Student: How does an antibody grip a helix crowded with both positive and negative side chains, with only a little hydrophobic surface among them? That is the problem at this site on a putative restriction endonuclease domain-containing protein from Cyanobacteriota.

Target: MGNTYTTGFPQHINMSFFLRLPWPEGEPHAYCSHESAEYLADLLGKRAAIRQAKPITLPNDSEPEPDIAIVQRLGREYREHHPYPENIFWLIEYANSSLEKDLERKSKIYAEAGILEYWVVNLKKLHLVVFREILDGEYATKLTLTAGTIQPLAFPDISIAVEQIINS

Starting Fv: VH: EVKLEESGGGLVQPGGSMKLSCVASGFTSDEYQVNWVRQSPEKGLEWVAEIYKYGDSSVTYYAESVKGRFTISSDKSKRSVYLQMNNLRAEDTGIYFCSLEIGEFSYWGQGTLVTVSS VL: QAVVTQESALTTSPGETVTLTCRSSTGAVTTSNDANWVQEKPDHLFTGLIGGTDERNPGVPARFSGSLIGDKAALTITGAQTDDEAIYFCALWFSSDWVFGGGTKLTVL

Predicted complex (target, then binder):
């Protein structure tokens, strides 16, 4: 948890120690979310802050905790408030459900809040769904990707390998 | 164990109002749906309204037959979902059930009777 | 508006396999319709059986299964039992609303 534990974790210590601990969302979800956050942090460097399972603040004062929030790097300002929609470049959520109605419901929440780009990794179907372009409180663009690259709207010069997000 | 309990039904005159409650317990998910479904001899089962919950956020849906008259809402602190029914009509008569859906799984209450009669 | 159609009644015997169907007036039933099957027993006792087309609720016996067959959603009871005698409803999701079928009365003789 602290930097000391991380720096003292040798590569040859297998993950069996951590496998004895309960996982809050199940092992594939937690593993994929963590691996994706590390990948994105490497790609974005200091251009963004990566928040994992931390609150954001929506206009209705609700505070959901998306799996990954890519936000403006505002340092100590986040001690005073959680990221607002205007601080958020995009959100990523990991889902085990195949129910399209649940995906549509959650996307409506984020579109109405003004989140410009929202990604859902479907762990059951192994694809990435990308929501963009808010019109009348809904996302007007929906892409479904299984391979290749995608550039987030906020960083058009950054190519993200879809398979790294899906399969991390 | 998931438990659902409806209340608030009774006799009301046409044009009147009534508020139904559904207390839901025995689950820990912060992402779920609650539906109101009514049953009558004339129409069988008829879906009425849904509230989808994700943490403190929600999305609501209504059957066309009740839009503008009914409002579904929730109070997380009381583990309750409500159906406010205004401008009631005779065709709203029936047994009203709340149904909780978590993922693919649904759970049903035992219903509360609403009778709209002049 | 969509109409969901089920057989009004079916009769089977203990040990037999019986399949109930659920048809949409708008076209083929797909996984996007999130087909749900619910059992009603006397005194308005409703039990969820299947959601998401084919996912069995916890505690529901393995003899109940959901599927898509041709253009319809289907509930199959493999090895019917006398206490399976009930009314079975399907519900389909259509983007912003649920529509229930009229229910199938299953008799087990």
């Amino acid at each position: 948890m602290g930097n000391t534990y991380t720096t003292g974790f040798p590569q040859h210590i297998n993950m069996s120690f951590f496998l004895r601990l309960p996982w809050p969302e199940g092992e594939p979800h937690a593993y994929c979310s963590h691996e994706s956050a590390e990948y994105l942090a490497d790609l974005l460097g200091k251009r963004a802050a990566i928040r994992q399972a931390k609150p954001i603040t929506l206009p209705n004062d609700s505070e959901p905790e998306p799996d990954i929030a890519i936000v403006q790097r505002l340092g100590r300002e986040y001690r005073e408030h959680h990221p607002y929609p205007e601080n958020i470049f995009w959100l990523i959520e990991y889902a085990n459900s195949s129910l399209e109605k649940d995906l549509e419901r959650k996307s409506k929440i984020y579109a109405e809040a003004g989140i410009l780009e929202y990604w859902v990794v479907n762990l059951k179907k192994l694809h990435l769904v990308v929501f963009r372009e808010i019109l009348d409180g809904e996302y007007a663009t929906k892409l479904t990707l299984t391979a290749g690259t995608i550039q987030p709207l906020a960083f058009p010069d950054i190519s993200i390998a879809v398979e790294q997000i899906i399969n991390s | 164990e998931v438990k659902l309990e409806e209340s608030g039904g009774g006799l009301v005159q046409p044009g009147g109002s009534m508020k139904l409650s559904c207390v839901a317990s025995g689950f820990t998910s912060d992402e779920y749906q609650v539906n109101w479904v009514r049953q009558s001899p004339e129409k069988g089962l008829e879906w009425v309204a849904e509230i989808y919950k994700y943490g403190d956020s929600s999305v609501t849906y209504y059957a066309e037959s009740v839009k503008g008259r009914f409002t579904i809402s929730s109070d997380k602190s009381k583990r309750s979902v409500y159906l406010q029914m205004n401008n009631l009509r005779a065709e709203d008569t029936g047994i009203y059930f709340c149904s909780l859906e978590i993922g693919e799984f649904s759970y049903w209450g035992q219903g509360t009777l609403v009778t709209v009669s002049s | 508006q969509a109409v969901v159609t089920q057989e009004s009644a079916l009769t089977t015997s203990p040990g037999e396999t019986v399949t109930l169907t659920c048809r949409s007036s708008t076209g083929a039933v797909t996984t996007s319709n999130d087909a749900n099957w619910v059992q009603e027993k006397p005194d308005h006792l409703f039990t969820g059986l299947i959601g998401g087309t084919d996912e069995r609720n916890p505690g529901v016996p393995a003899r109940f299964s959901g599927s898509l067959i041709g253009d319809k959603a289907a509930l199959t009871i493999t090895g019917a039992q006398t206490d399976d005698e009930a009314i079975y409803f399907c519900a389909l999701w259509f983007s912003s609303d649920w529509v229930f079928g009229g229910g199938t009365k299953l008799t087990v003789l």

Tutor: It has to complement each charge while allowing for the neighbours. All structures and binding effects here come from computed models, not measurements. HC and LC mark the antibody's heavy and light chains, each numbered sequentially, and the template is the best design so far.

Student: The first swap is LC Gly52 to Phe, in CDR-L2, where the glycine grazes target Leu99. What happens?

Tutor: The modelled interface deteriorates. No reliable pose emerges, so it is only an inference that the ring lacks room.

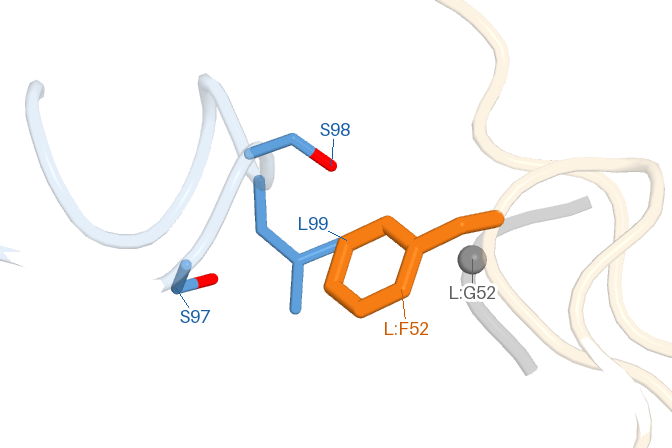
LC Gly52 to Phe, overlaid on the template's pose near target Ser97, Ser98 and Leu99, with the old residue gray, the new orange and the target blue. The close-ups each come from a single predicted structure, whose polar contacts are dashed; a bond that most other predictions lack is treated as absent in the text.

Student: LC Asp34, in CDR-L1, rests against target Leu99 and Lys101 and forms a salt bridge with the lysine. What about LC Asp34 to Leu?

Tutor: The modelled interface deteriorates, and the mutant cannot be placed with confidence. Leucine might suit Leu99, but it probably deprives Lys101 of a polar partner.

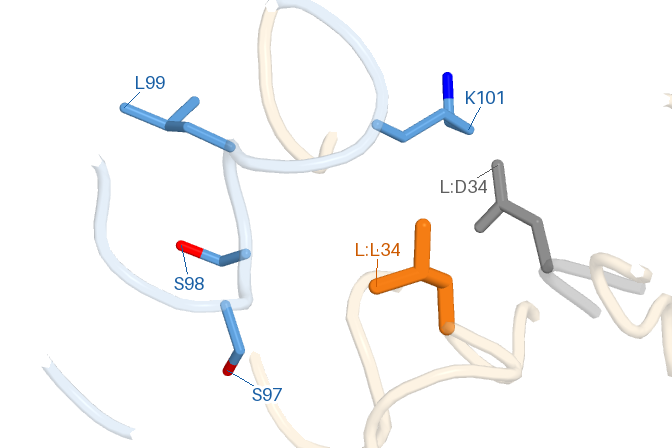
LC Asp34 to Leu, beside target Leu99 and Lys101.

Student: In CDR-H1, HC Gln33 hydrogen-bonds to target Asp102. How does HC Gln33 to Asp fare?

Tutor: With this swap the modelled interface deteriorates. The pose is uncertain, but a carboxylate facing Asp102 would plausibly turn a hydrogen bond into repulsion.

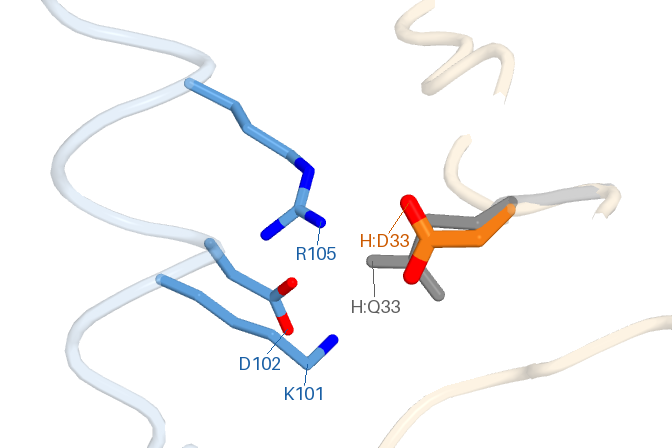
HC Gln33 to Asp, overlaid on the template's pose near target Lys101, Asp102 and Arg105.

Student: HC Tyr54, in CDR-H2, hydrogen-bonds to target Glu93 and Tyr110 and lies against Lys106, Ile109 and Tyr110. What does HC Tyr54 to Ile do?

Tutor: It makes the modelled interface deteriorate, leaving no trustworthy pose. Isoleucine is hydrophobic but has neither the ring's reach nor its hydroxyl, and both probably matter here.

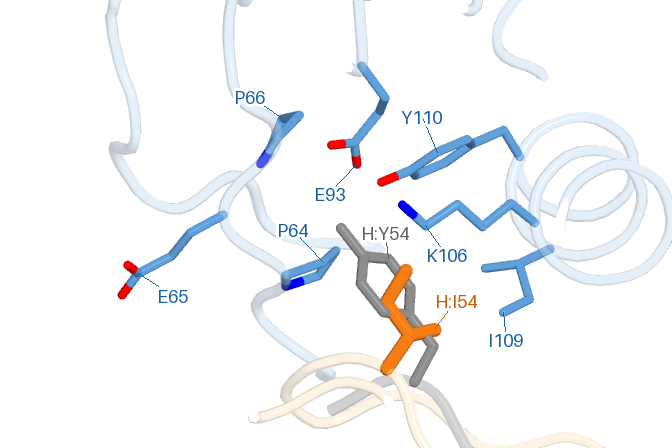
HC Tyr54 to Ile, among target Glu93, Lys106, Ile109 and Tyr110.

Student: And LC Trp93 to Tyr, in CDR-L3? The tryptophan leans on target Lys101 and Arg105.

Tutor: The modelled interface improves greatly, and this mutant becomes the template. The tyrosine sits against target Glu100, Lys101 and Glu104 and hydrogen-bonds to Glu104 and Arg105. A ring with a polar tip seems well suited to these side chains, which have carbon stems and charged ends.

The pose also shifts. HC Gln33 gains a hydrogen bond to target Lys101, while LC Asp34 loses its salt bridge and LC Ser32 its hydrogen bond to target Glu100, so the benefit may not be wholly local.

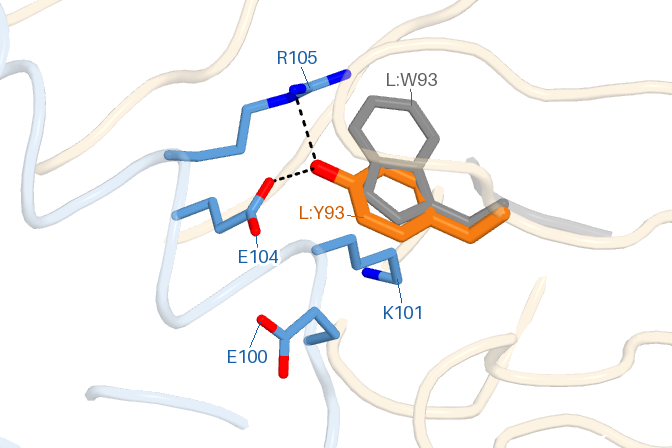
LC Trp93 to Tyr, with the earlier binder overlaid on the new pose, near target Glu100, Lys101, Glu104 and Arg105.

Student: HC Asp56, in CDR-H2, touches target Ser62. What comes of HC Asp56 to Ser?

Tutor: Here the modelled interface deteriorates. Serine still touches Ser62, and HC Glu104 even gains a hydrogen bond to target Ser97, so the contacts do not explain the result.

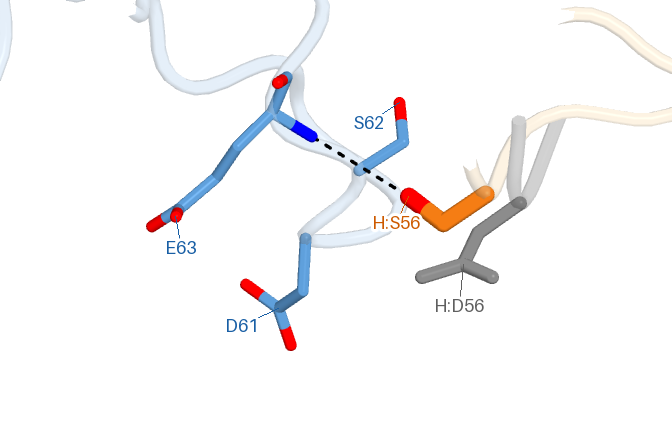
HC Asp56 to Ser, beside target Asp61, Ser62 and Glu63.

Student: In this template, HC Gln33 hydrogen-bonds to both target Lys101 and Asp102. How does HC Gln33 to Asp behave now?

Tutor: The modelled interface deteriorates sharply. The aspartate forms a salt bridge with Lys101 but sits close to the negative Asp102, and a backbone hydrogen bond between HC Gly103 and target Lys101 disappears. Repulsion probably outweighs the new ion pair, which also fits this swap's earlier result.

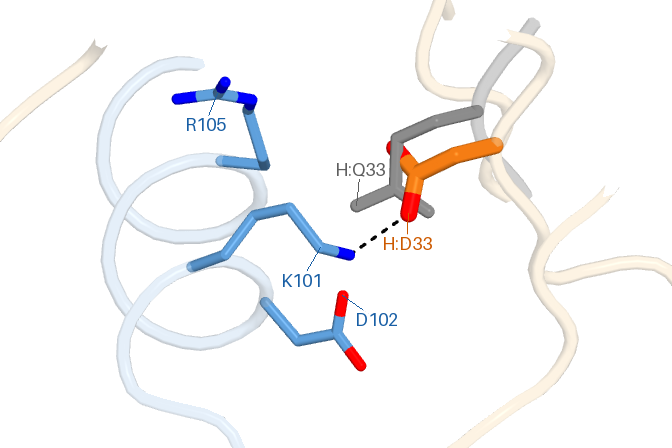
HC Gln33 to Asp, facing target Lys101, Asp102 and Arg105.

Student: What about HC Gln33 to Ser, starting from those same two hydrogen bonds?

Tutor: This time the modelled interface improves by a wide margin, and the serine joins LC Tyr93 in the template. It keeps only the bond to target Lys101. HC Glu50 gains a salt bridge with that lysine, and HC Glu31 is no longer close to target Asp102, although HC Tyr54 loses touch with target Ile109. A small, neutral side chain may let the surrounding acids settle more favorably.

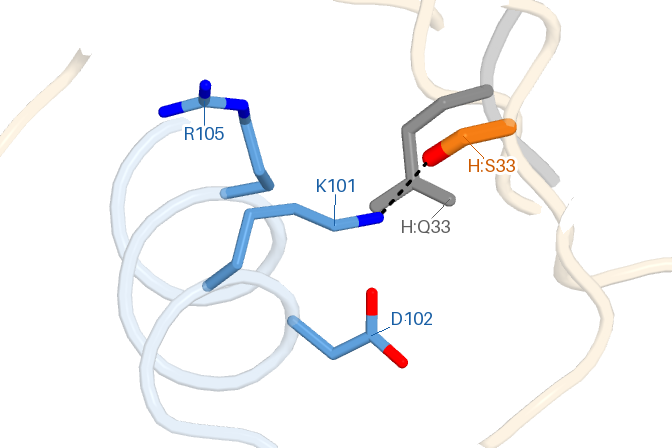
HC Gln33 to Ser, facing target Lys101, Asp102 and Arg105.

Student: LC Tyr93 contacts target Glu100 and Lys101 and hydrogen-bonds to Glu104 and Arg105. What follows from LC Tyr93 to Arg?

Tutor: A large deterioration of the modelled interface, with no dependable pose. Arginine could in principle pair with the glutamates, but it gives up the ring and may be repelled by Lys101 and Arg105.

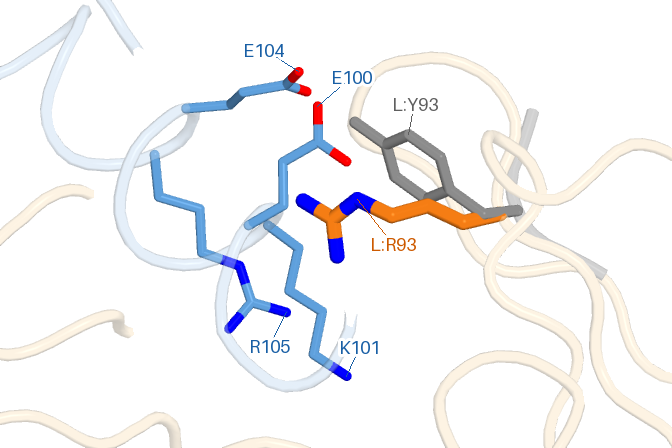
LC Tyr93 to Arg, near target Glu100, Lys101, Glu104 and Arg105.

Student: Also in CDR-L3, LC Ser96 makes a backbone hydrogen bond to target Arg105. How does LC Ser96 to Tyr compare?

Tutor: The modelled interface holds about steady, so the template keeps serine. The backbone bond persists, the tyrosine hydrogen-bonds to target Glu138, and HC Tyr61 meets target Lys108. Those additions apparently bring little net benefit.

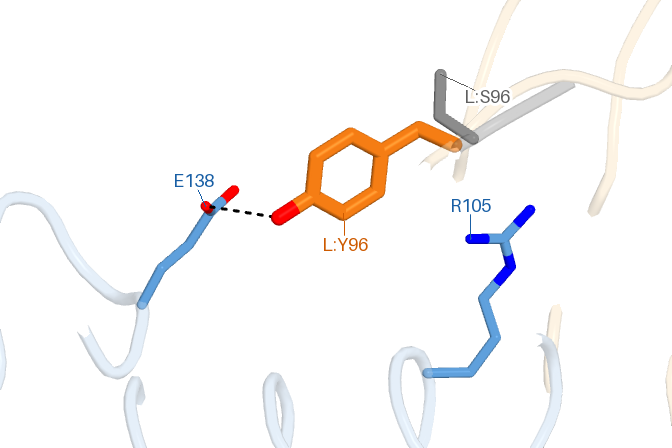
LC Ser96 to Tyr, with target Arg105 and Glu138.

Student: And LC Tyr93 to Gly, where the tyrosine meets target Glu100, Lys101, Glu104 and Arg105?

Tutor: The modelled interface deteriorates severely, and no convincing pose is found. Glycine removes the ring and hydroxyl and may loosen the loop. Together, the residues tried here suggest a preference for an aromatic ring with a well-placed polar tip.

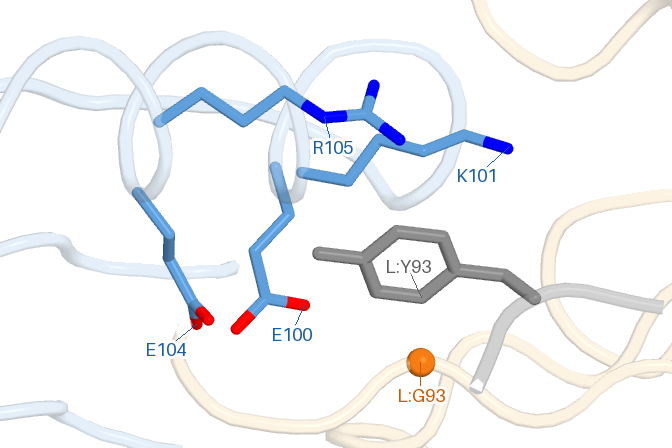
LC Tyr93 to Gly, near target Glu100, Lys101, Glu104 and Arg105.

Student: LC Thr31, in CDR-L1, only brushes target Lys125. What is the effect of LC Thr31 to Asp?

Tutor: The modelled interface improves, and the swap is carried into the template. Aspartate still just skims Lys125, with no salt bridge. Elsewhere, HC Tyr54 regains target Ile109 and HC Glu104 loses a hydrogen bond to target Ser98. Longer-range attraction to the lysine may help, but the contacts do not settle it.

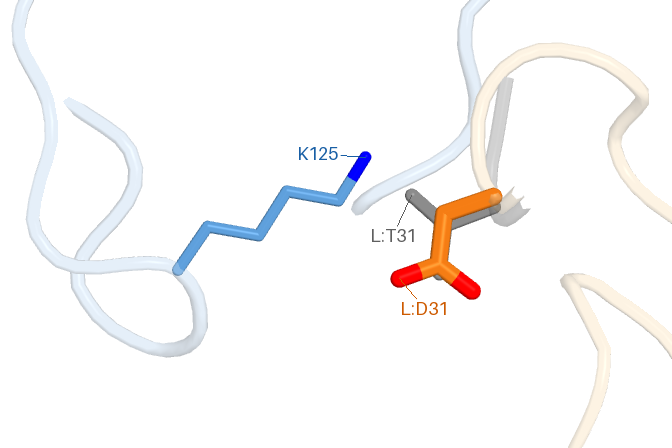
LC Thr31 to Asp, near target Lys125.

Student: In CDR-H3, HC Gly103 lightly touches target Ser97, Leu99 and Asp102. What happens with HC Gly103 to Ile?

Tutor: In this mutant the modelled interface deteriorates greatly. Isoleucine reaches target Pro22, Asn96 and Ser97, but HC Glu101 now lies near the like-charged target Asp102. HC Glu50 and HC Val59 also lose packing against target Arg105, as does HC Tyr52 against Asp102. The added bulk probably unsettles the centre of the interface.

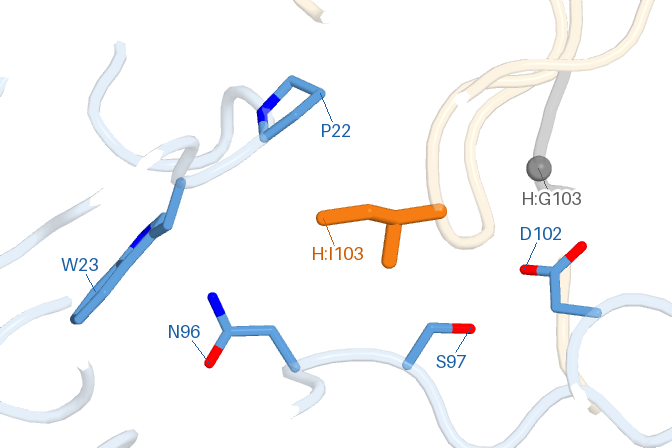
HC Gly103 to Ile, among target Pro22, Asn96, Ser97 and Asp102.

Student: HC Glu31, in CDR-H1, hydrogen-bonds to target Asn96 and lies along Lys106, forming a salt bridge. What about HC Glu31 to Ile?

Tutor: The modelled interface deteriorates steeply. Isoleucine makes neither polar link and scarcely reaches Lys106, and HC Glu104 loses its bond to the backbone of target Ser98. Glutamate's length and charge both seem useful here.

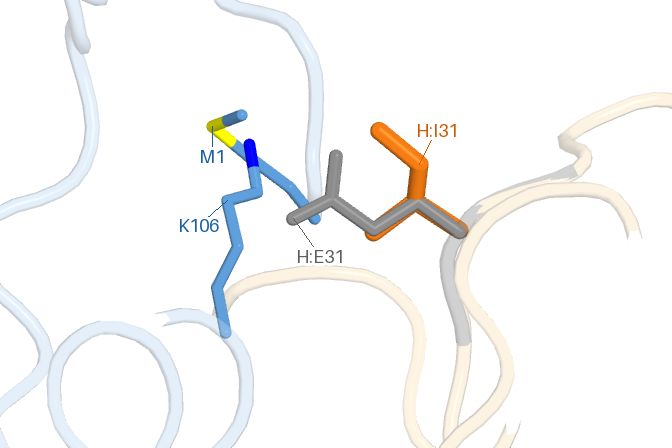
HC Glu31 to Ile, with the earlier binder overlaid on the new pose, near target Met1 and Lys106.

Student: Which design comes out best overall?

Tutor: The one combining LC Trp93 to Tyr, HC Gln33 to Ser and LC Thr31 to Asp. Its modelled interface improves greatly on the start and is predicted with confidence.

Final Fv: VH: EVKLEESGGGLVQPGGSMKLSCVASGFTSDEYSVNWVRQSPEKGLEWVAEIYKYGDSSVTYYAESVKGRFTISSDKSKRSVYLQMNNLRAEDTGIYFCSLEIGEFSYWGQGTLVTVSS VL: QAVVTQESALTTSPGETVTLTCRSSTGAVTDSNDANWVQEKPDHLFTGLIGGTDERNPGVPARFSGSLIGDKAALTITGAQTDDEAIYFCALYFSSDWVFGGGTKLTVL

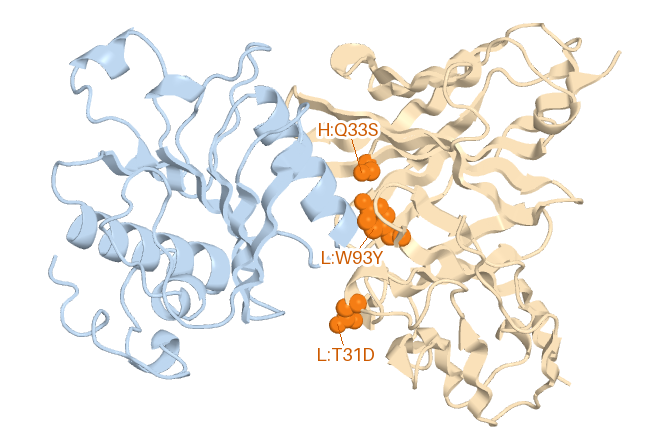
The final complex, with the target pale blue, the binder pale orange and the side chains that differ from the start as orange spheres.

Student: So what does this target want from a binder?

Tutor: The predictions favor acids aimed at its basic residues: HC Glu50 at target Lys101 and Arg105, HC Glu101 at Lys101, HC Glu31 at Lys106, and LC Asp54 and LC Glu55 at Lys124. They favor tyrosines that both pack and hydrogen-bond at HC 54 and LC 93, with HC Tyr52 lying along the helix. They also prefer a small, neutral hydrogen-bonding residue at HC 33, and aspartate at LC 31, LC 34 and HC 56 over the alternatives tried.

They disfavor an acid beside target Asp102, bulk in place of HC Gly103 or LC Gly52, arginine or glycine at LC 93, and purely hydrophobic side chains where a salt bridge or hydrogen bond stood.